# Fitting a minibinder to a phage tail protein

An isoleucine stands on one strand of this phage tail protein, offering a greasy side chain and a backbone able to take hydrogen bonds. An 85-residue minibinder approaches it with two helices and a long connecting loop. Every structure and outcome discussed here is computed, and none is measured.

Target: MAESSNGVMTVIARKKLCEAHAGDRQLPKIKKIAWGDGGVNEAGTPKNTTGNEIGLYNELMKKDVEAYVYVSEDHTSCRYTATLEAGDLTGKEISEMGLFDDDGDLVAYRTFLRKGKDEDIPQIYDMDEVF

Starting binder: GREEELRRLHREFQEVFLEFFRALRKVRGEPDRPLEWIGLESPDEIPESGYIGFPENSPYPQDPEVRRLKARLHEIIDEYRRVKQ

Backbone model:
């Protein structure tokens, strides 16, 4: 069965959660969303994710999160949004995204089937952090 | 019935949410343009929580139109939850 996307919470994010629950730190806030075009293999399918990722395979752009919303009433899932503007990444085929925290560390990473970016239309992207 | 009402609220949410993002773009000084929503997981799912937040130091919370649209989104979410029950 062909996969259309793969997502993971990174090992460094899990480490920070563990340390915070033990009382040895506070969690940094999610700050930025990044996009890249290195998320597919030569066959065009999304690369598997391991959790050991520290960055995108080929980061093209990184922007501040614009807004967030809790997806579920129990606040165990949070959706972050940012926008690729009309001139951004024109002609690129986006296949990976990541959430980065205030420390600059990758917290959540996802690969997916290519999404083309047209010059004329800004695209709103969202990415969930799920606990 | 209930299903039709939920679908109507879902469409209204999407329309207002796009207007909300248009208002954010206006605060940033971006030209008004049609927007495309690229959802990776659940593009049509309405959030169950009534809380929409902004990262620290964002320029958006004080804009009157952003505040109005955020309030309208909360109303739609609340009504959706009420009908869904």
């Amino acid at each position: 069965m062909a996969e259309s996307s793969n997502g993971v919470m990174t090992v460094i994010a899990r480490k920070k959660l563990c340390e915070a629950h033990a009382g040895d730190r506070q969690l940094p806030k999610i700050k930025k969303i990044a996009w890249g075009d290195g998320g597919v293999n030569e066959a065009g399918t999304p690369k598997n994710t391991t959790g050991n990722e520290i960055g995108l395979y080929n980061e093209l752009m990184k922007k501040d999160v614009e807004a967030y919303v809790y997806v579920s009433e129990d606040h165990t899932s949070c959706r972050y949004t940012a926008t690729l503007e009309a001139g951004d990444l024109t002609g690129k085929e986006i296949s990976e995204m990541g959430l980065f925290d205030d420390d600059g560390d990758l917290v959540a990473y996802r690969t997916f089937l290519r999404k083309g970016k047209d010059e004329d239309i800004p695209q709103i992207y969202d990415m969930d952090e799920v606990f | 019935g209930r299903e039709e009402e939920l679908r109507r609220l879902h469409r209204e949410f999407q329309e207002v949410f796009l207007e909300f993002f248009r208002a954010l773009r206006k605060v940033r000084g971006e030209p008004d343009r049609p927007l495309e929503w690229i959802g990776l997981e659940s593009p049509d799912e309405i959030p169950e929580s009534g809380y929409i937040g902004f990262p620290e130091n964002s320029p958006y919370p004080q804009d009157p139109e952003v505040r109005r649209l955020k309030a309208r989104l909360h109303e739609i979410i609340d009504e959706y939850r009420r009908v869904k029950q």

The binder's first helix faces target A67, T81, E85 and the isoleucine, I124. Its loop runs past target P122–D128, then along V65–H75. Each trial mutates the baseline, meaning the best design so far.

## The long loop

Q: In trial 1, binder W37 lies against target I124 and hydrogen-bonds to D126, while binder Y51 rests on target Y68 and Y70. What does W37→Q/Y51→D do?

A: The pair is computed to be favorable and becomes the baseline. Q37 only grazes target I121 and P122, D51 hydrogen-bonds to target H75, and binder I38 moves onto I124. Aspartate plausibly suits the histidine, but neither mutation can take the credit alone.

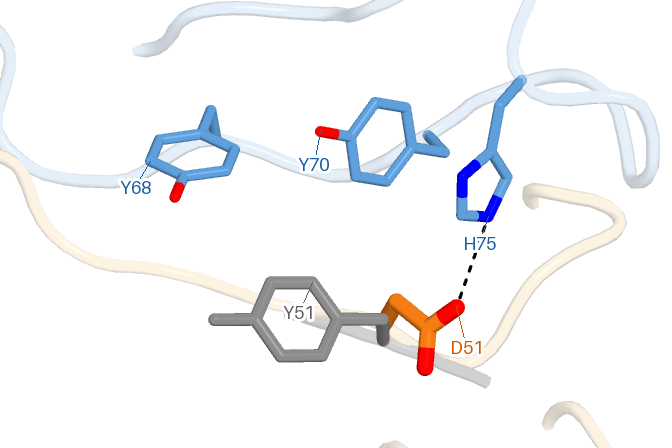
Y51→D near target Y68, Y70 and H75, with the old side chain gray, the new one orange and target residues blue. The close-ups each come from a single predicted structure, whose polar contacts are dashed; the text counts only contacts that most of the models share.

Q: Binder G53 makes a backbone hydrogen bond with target Y68. How does G53→E fare in trial 2?

A: It is predicted to be tolerated, leaving the baseline unchanged. E53 keeps the bond and leans on Y68, while binder D51 loses its bond to H75. Gain and loss may cancel.

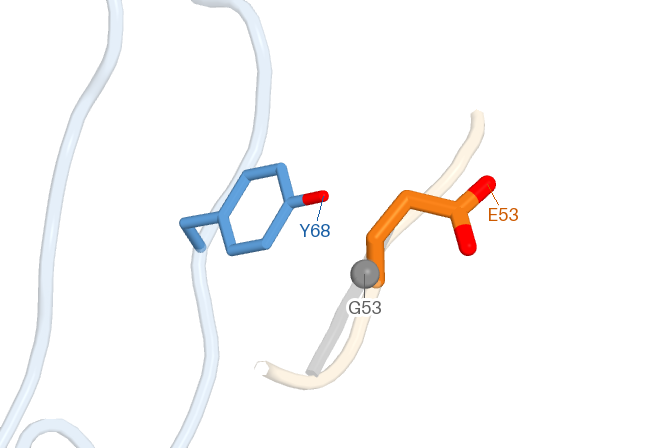
G53→E beside target Y68.

Q: Binder L40 touches target I124, and binder Y60 touches target E66. What follows from L40→Y/Y60→E in trial 3?

A: The design is far inferior by the score. Y40 keeps I124 and adds a hydrogen bond to target D126, but E60 finds no lasting partner, and binder R28 loses its salt bridges to target E66 and E85. An extra acid may disturb this acidic patch, though Y40 could share the blame.

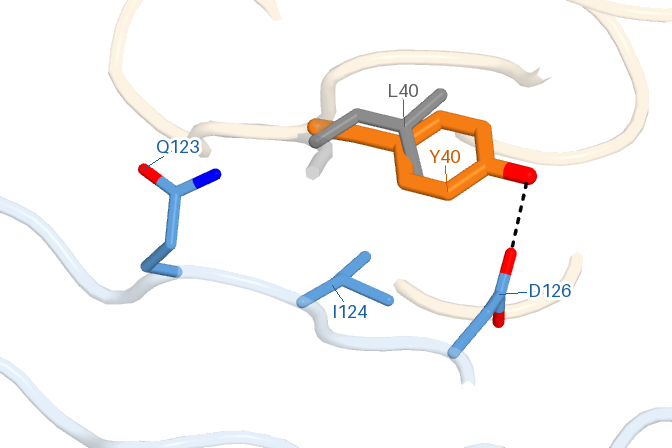
L40→Y with target Q123, I124 and D126.

## The first helix and the loop contacts

Q: On the first helix, binder F21 sits against target A67, T81 and I124. What happens with F21→H in trial 4?

A: The mutation is predicted to be advantageous and is carried forward. H21 retains T81 and I124 and hydrogen-bonds to target E66, against which binder R28 now also rests. A side chain less bulky than phenylalanine seems to fit this partly polar spot better.

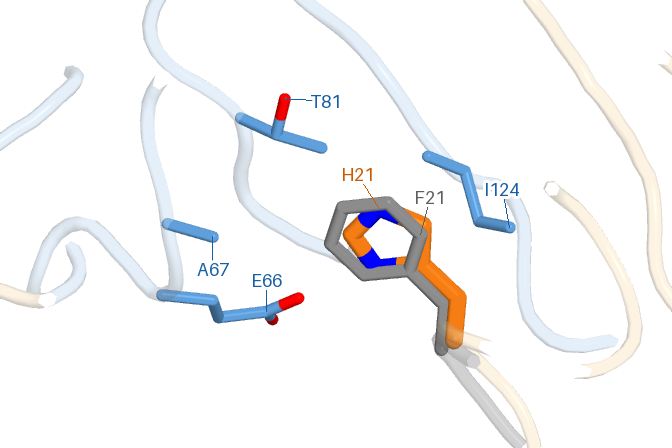
F21→H among target E66, A67, T81 and I124.

Q: In the loop, binder E45 has a backbone hydrogen bond to target R79, and binder D51 bonds to target H75. Where does E45→I/D51→S take trial 5?

A: It is computed to be unfavorable. I45 merely lies against R79, and S51 bonds to target Y70 through the backbone in place of the H75 link. Both acids faced partners suited to a carboxylate, so either loss could matter.

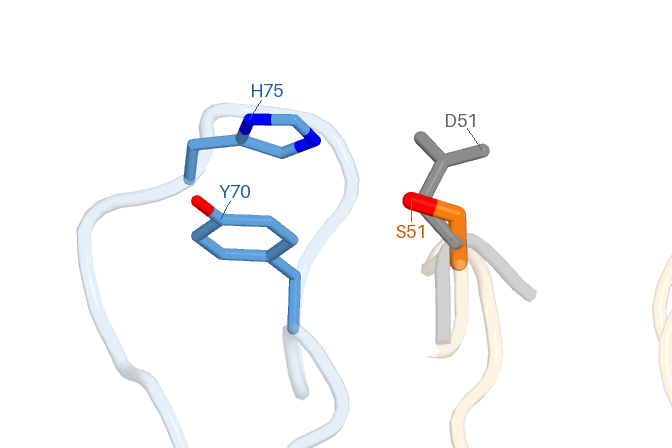
D51→S near target Y70 and H75.

Q: Binder E36, also in the loop, has no consistent target contact. What comes of E36→Q in trial 6?

A: The result is inferior by the score. Q36 gains backbone bonds with target P122 and I124 and a hydrogen bond to Q123, but binder I38 leaves I124 and binder G39 loses its bond with P122. The loop appears to slip along the strand, so the new contacts come at the expense of existing ones.

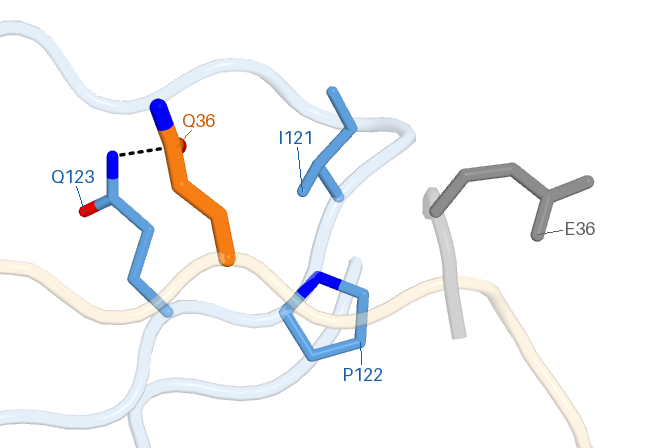
E36→Q near target I121, P122 and Q123, with the old binder laid onto the new pose.

Q: Binder R25, on the helix, forms a salt bridge with target E85 and touches P122, while binder E45 bonds to target R79. What does R25→D/E45→R bring in trial 7?

A: It is predicted to be severely damaging. D25 puts negative charge beside E85. R45 keeps the backbone bond and touches target V71, but brings positive charge toward R79. Repulsion is a likely cause, though the two reversals cannot be separated.

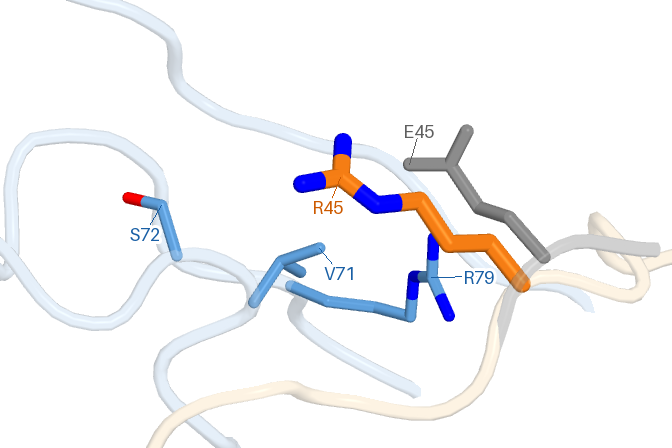
E45→R with target V71, S72 and R79.

Q: Trial 8 makes L18→M/H21→M on the helix. Binder L18 only brushes target I124, while binder H21 bonds to target E66 and touches T81 and I124. What is the effect?

A: The pair is about level by the score, and the baseline stands. M18 settles against I124, and M21 contacts E66, T81 and I124 without the hydrogen bond. Added nonpolar contact may compensate, suggesting that the bond is not indispensable.

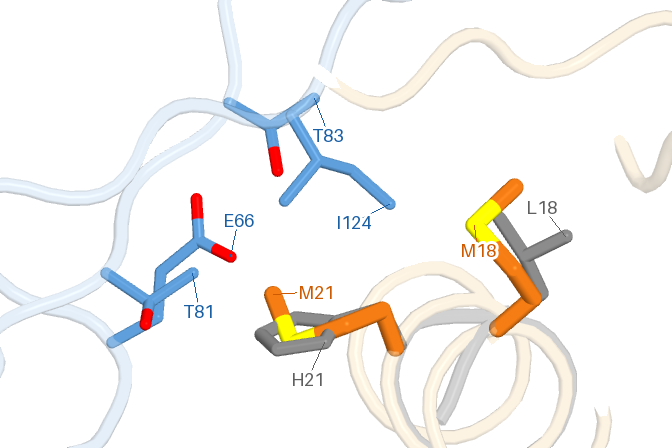
L18→M/H21→M with target E66, T81, T83 and I124.

Q: In the loop, binder E30 lies against the like-charged target E85, and binder P47 rests on target V69. How does trial 9, E30→D/P47→L, turn out?

A: It is computed to be strongly unfavorable, and the binder shifts on the target. D30 still crowds E85, L47 makes no stable contact, and binder H21 loses its bond to E66. Proline's rigidity may have held the loop in place, although that mutation is not tested alone.

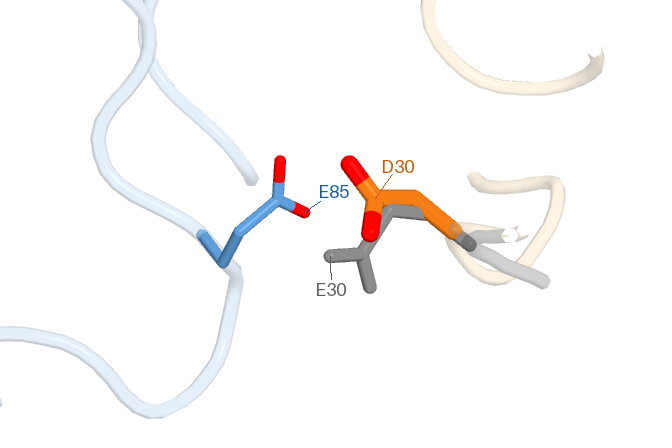
E30→D beside target E85.

## Along the target's strands

Q: Binder S49 touches target Y70 and pairs with its backbone. What does S49→G do in trial 10?

A: The design is superior by the score and becomes the baseline. G49 makes backbone hydrogen bonds with target Y70, V71 and H75, and binder G50 also pairs with Y70, although binder E48 lets go of target S72 and E73. Glycine's flexibility probably lets the loop follow the strand more closely.

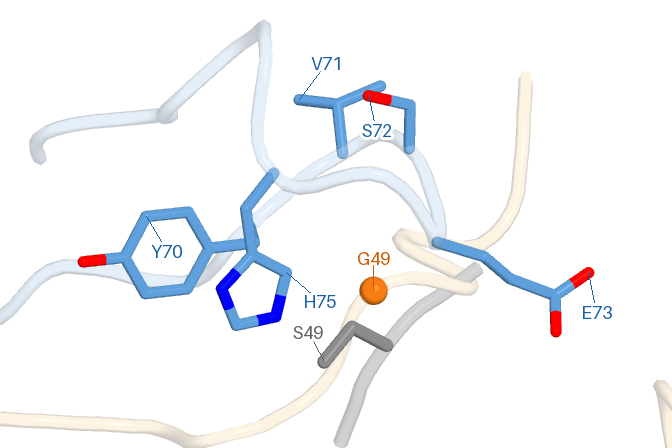
S49→G with target Y70, V71, S72, E73 and H75.

Q: Binder F17, on the helix, skims target T81 and I124, and binder Q37, in the loop, skims I121 and P122. What about F17→N/Q37→R in trial 11?

A: The pair is predicted to be tolerated but is not kept. N17 has no persistent contact. R37 reaches I124 and forms a salt bridge with target D126, yet sits near the positive target R79. That repulsion, with the loss of binder H21's bond to E66, may offset the gain.

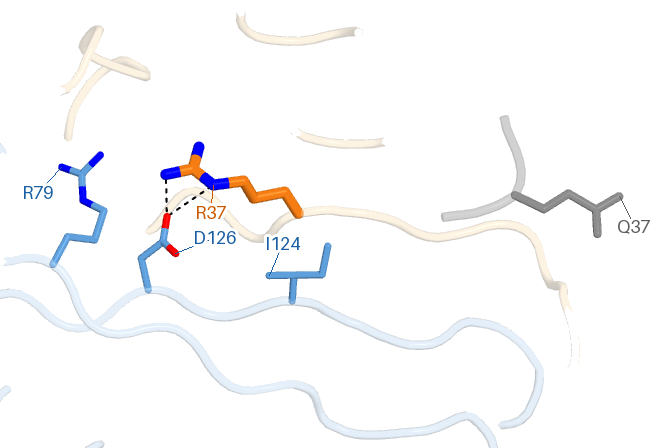
Q37→R near target R79, I124 and D126, with the old binder laid onto the new pose.

Q: Binder L18 just reaches target I124, and binder E41 forms a salt bridge with target K115. How do the shorter side chains of L18→V/E41→D fare in trial 12?

A: They are computed to be neutral, so the baseline stays. V18 contacts I124. D41 preserves the bridge, touches target Q123 and Y125 and pairs with the I124 backbone, while binder E45 loses a salt bridge with target R79. Charge may matter more than length at 41.

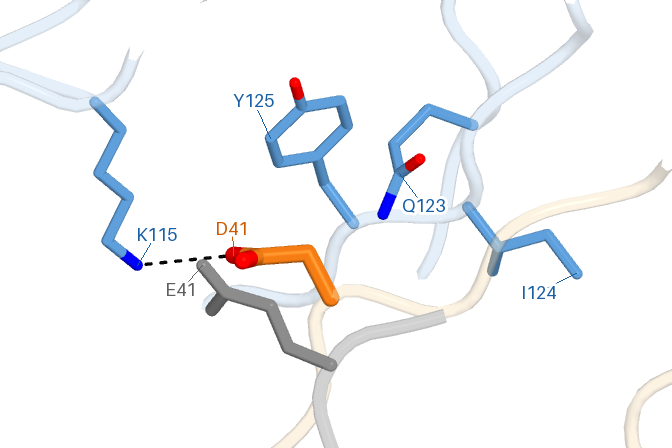
E41→D with target K115, Q123, I124 and Y125.

Q: In the loop, binder F54 covers target A67. What is the outcome of F54→I in trial 13?

A: This single mutation is predicted to be highly damaging. I54 only grazes target E66 and Y68, and farther along, binder G49 and G50 lose backbone bonds with target V71 and Y70. A flat ring over the small alanine may anchor this stretch in a way that branched isoleucine cannot.

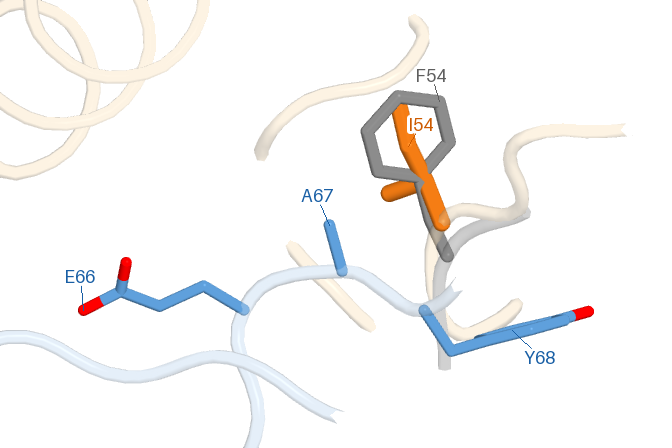
F54→I near target E66, A67 and Y68.

## The loop's flanks

Q: Binder R33 bonds to the backbone of target D120 and touches P122, while binder G53 pairs with target Y68. What does R33→E/G53→Q give in trial 14?

A: It is computed to be unfavorable. E33 keeps P122 but loses D120 and lies near the acidic target E85, and binder G39 loses its bond with P122. Q53 behaves much like the tolerated E53, so suspicion falls mainly on the new charge at 33.

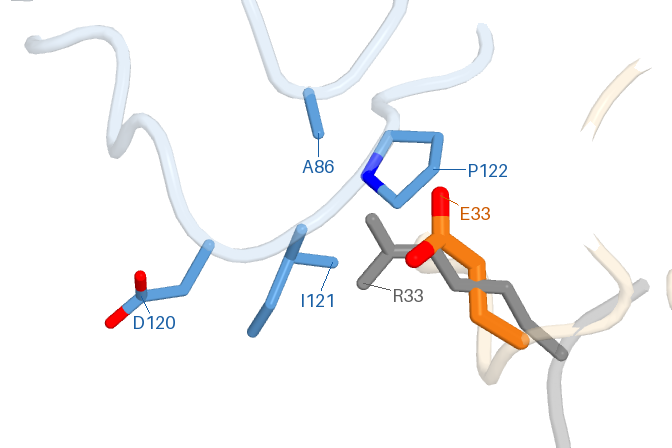
R33→E with target A86, D120, I121 and P122.

Q: Trial 15 again replaces binder R33, the partner of target D120 and P122. What does R33→M do?

A: It is roughly equivalent by the score and is not adopted. M33 retains P122 without the D120 bond. That bond therefore seems dispensable, which supports the inference that E33 suffers from its negative charge.

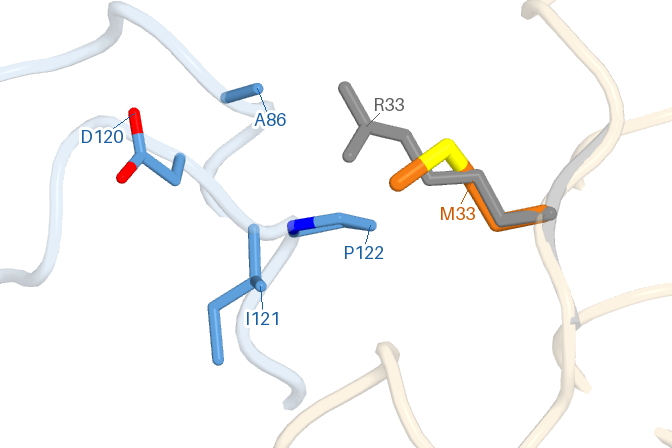
R33→M with target A86, D120, I121 and P122.

Q: Binder I52 rests on target V69, and binder F54 on target A67. How does I52→L/F54→Y compare in trial 16?

A: The pair is markedly inferior by the score. L52 still contacts V69, but Y54 only skims target E66, A67 and Y68, and binder G39 loses its backbone bonds with target P122 and I124. The added hydroxyl may unseat the ring, though L52 could contribute.

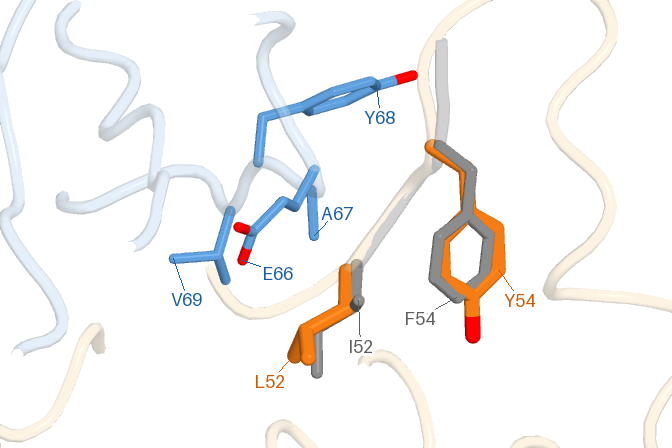
I52→L/F54→Y with target E66, A67, Y68 and V69.

## The whole interface

The best design carries F21→H/W37→Q/S49→G/Y51→D. It is far superior to the start by the score, and its interface is predicted with confidence.

Final binder: GREEELRRLHREFQEVFLEFHRALRKVRGEPDRPLEQIGLESPDEIPEGGDIGFPENSPYPQDPEVRRLKARLHEIIDEYRRVKQ

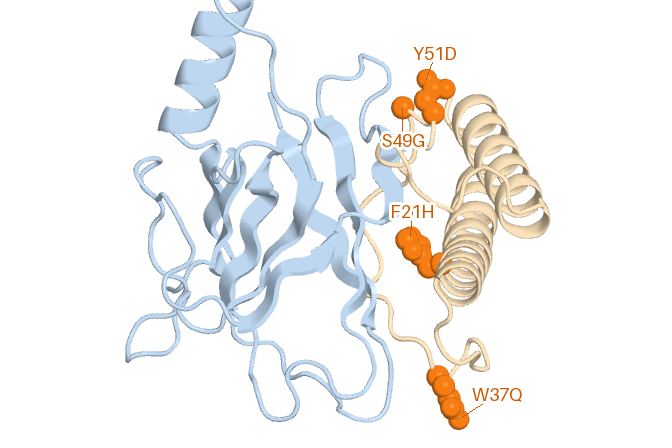
The final complex, with the target pale blue, the binder pale orange and side chains that differ from the start as orange spheres.

The predictions favor a loop that pairs its backbone with two stretches of the target: binder G39 with P122 and I124, and binder E48, G49, G50 and G53 with Y68–V71. Glycine suits position 49. Nonpolar side chains support this pairing, with binder I38 and L40 on target I124, P47 and I52 on V69, and, most clearly, F54 on A67.

Around that core, the predictions favor histidine over phenylalanine at binder 21, arginines at 25 and 28 facing target E85 and E66, and acids at 41, 45 and 51 facing target K115, R79 and H75. Several of these preferences rest on paired mutations and are less certain. They argue against replacing binder F54 or P47, adding acids at 25, 33 or 60, and making mutations such as E36→Q that gain contacts while displacing the loop.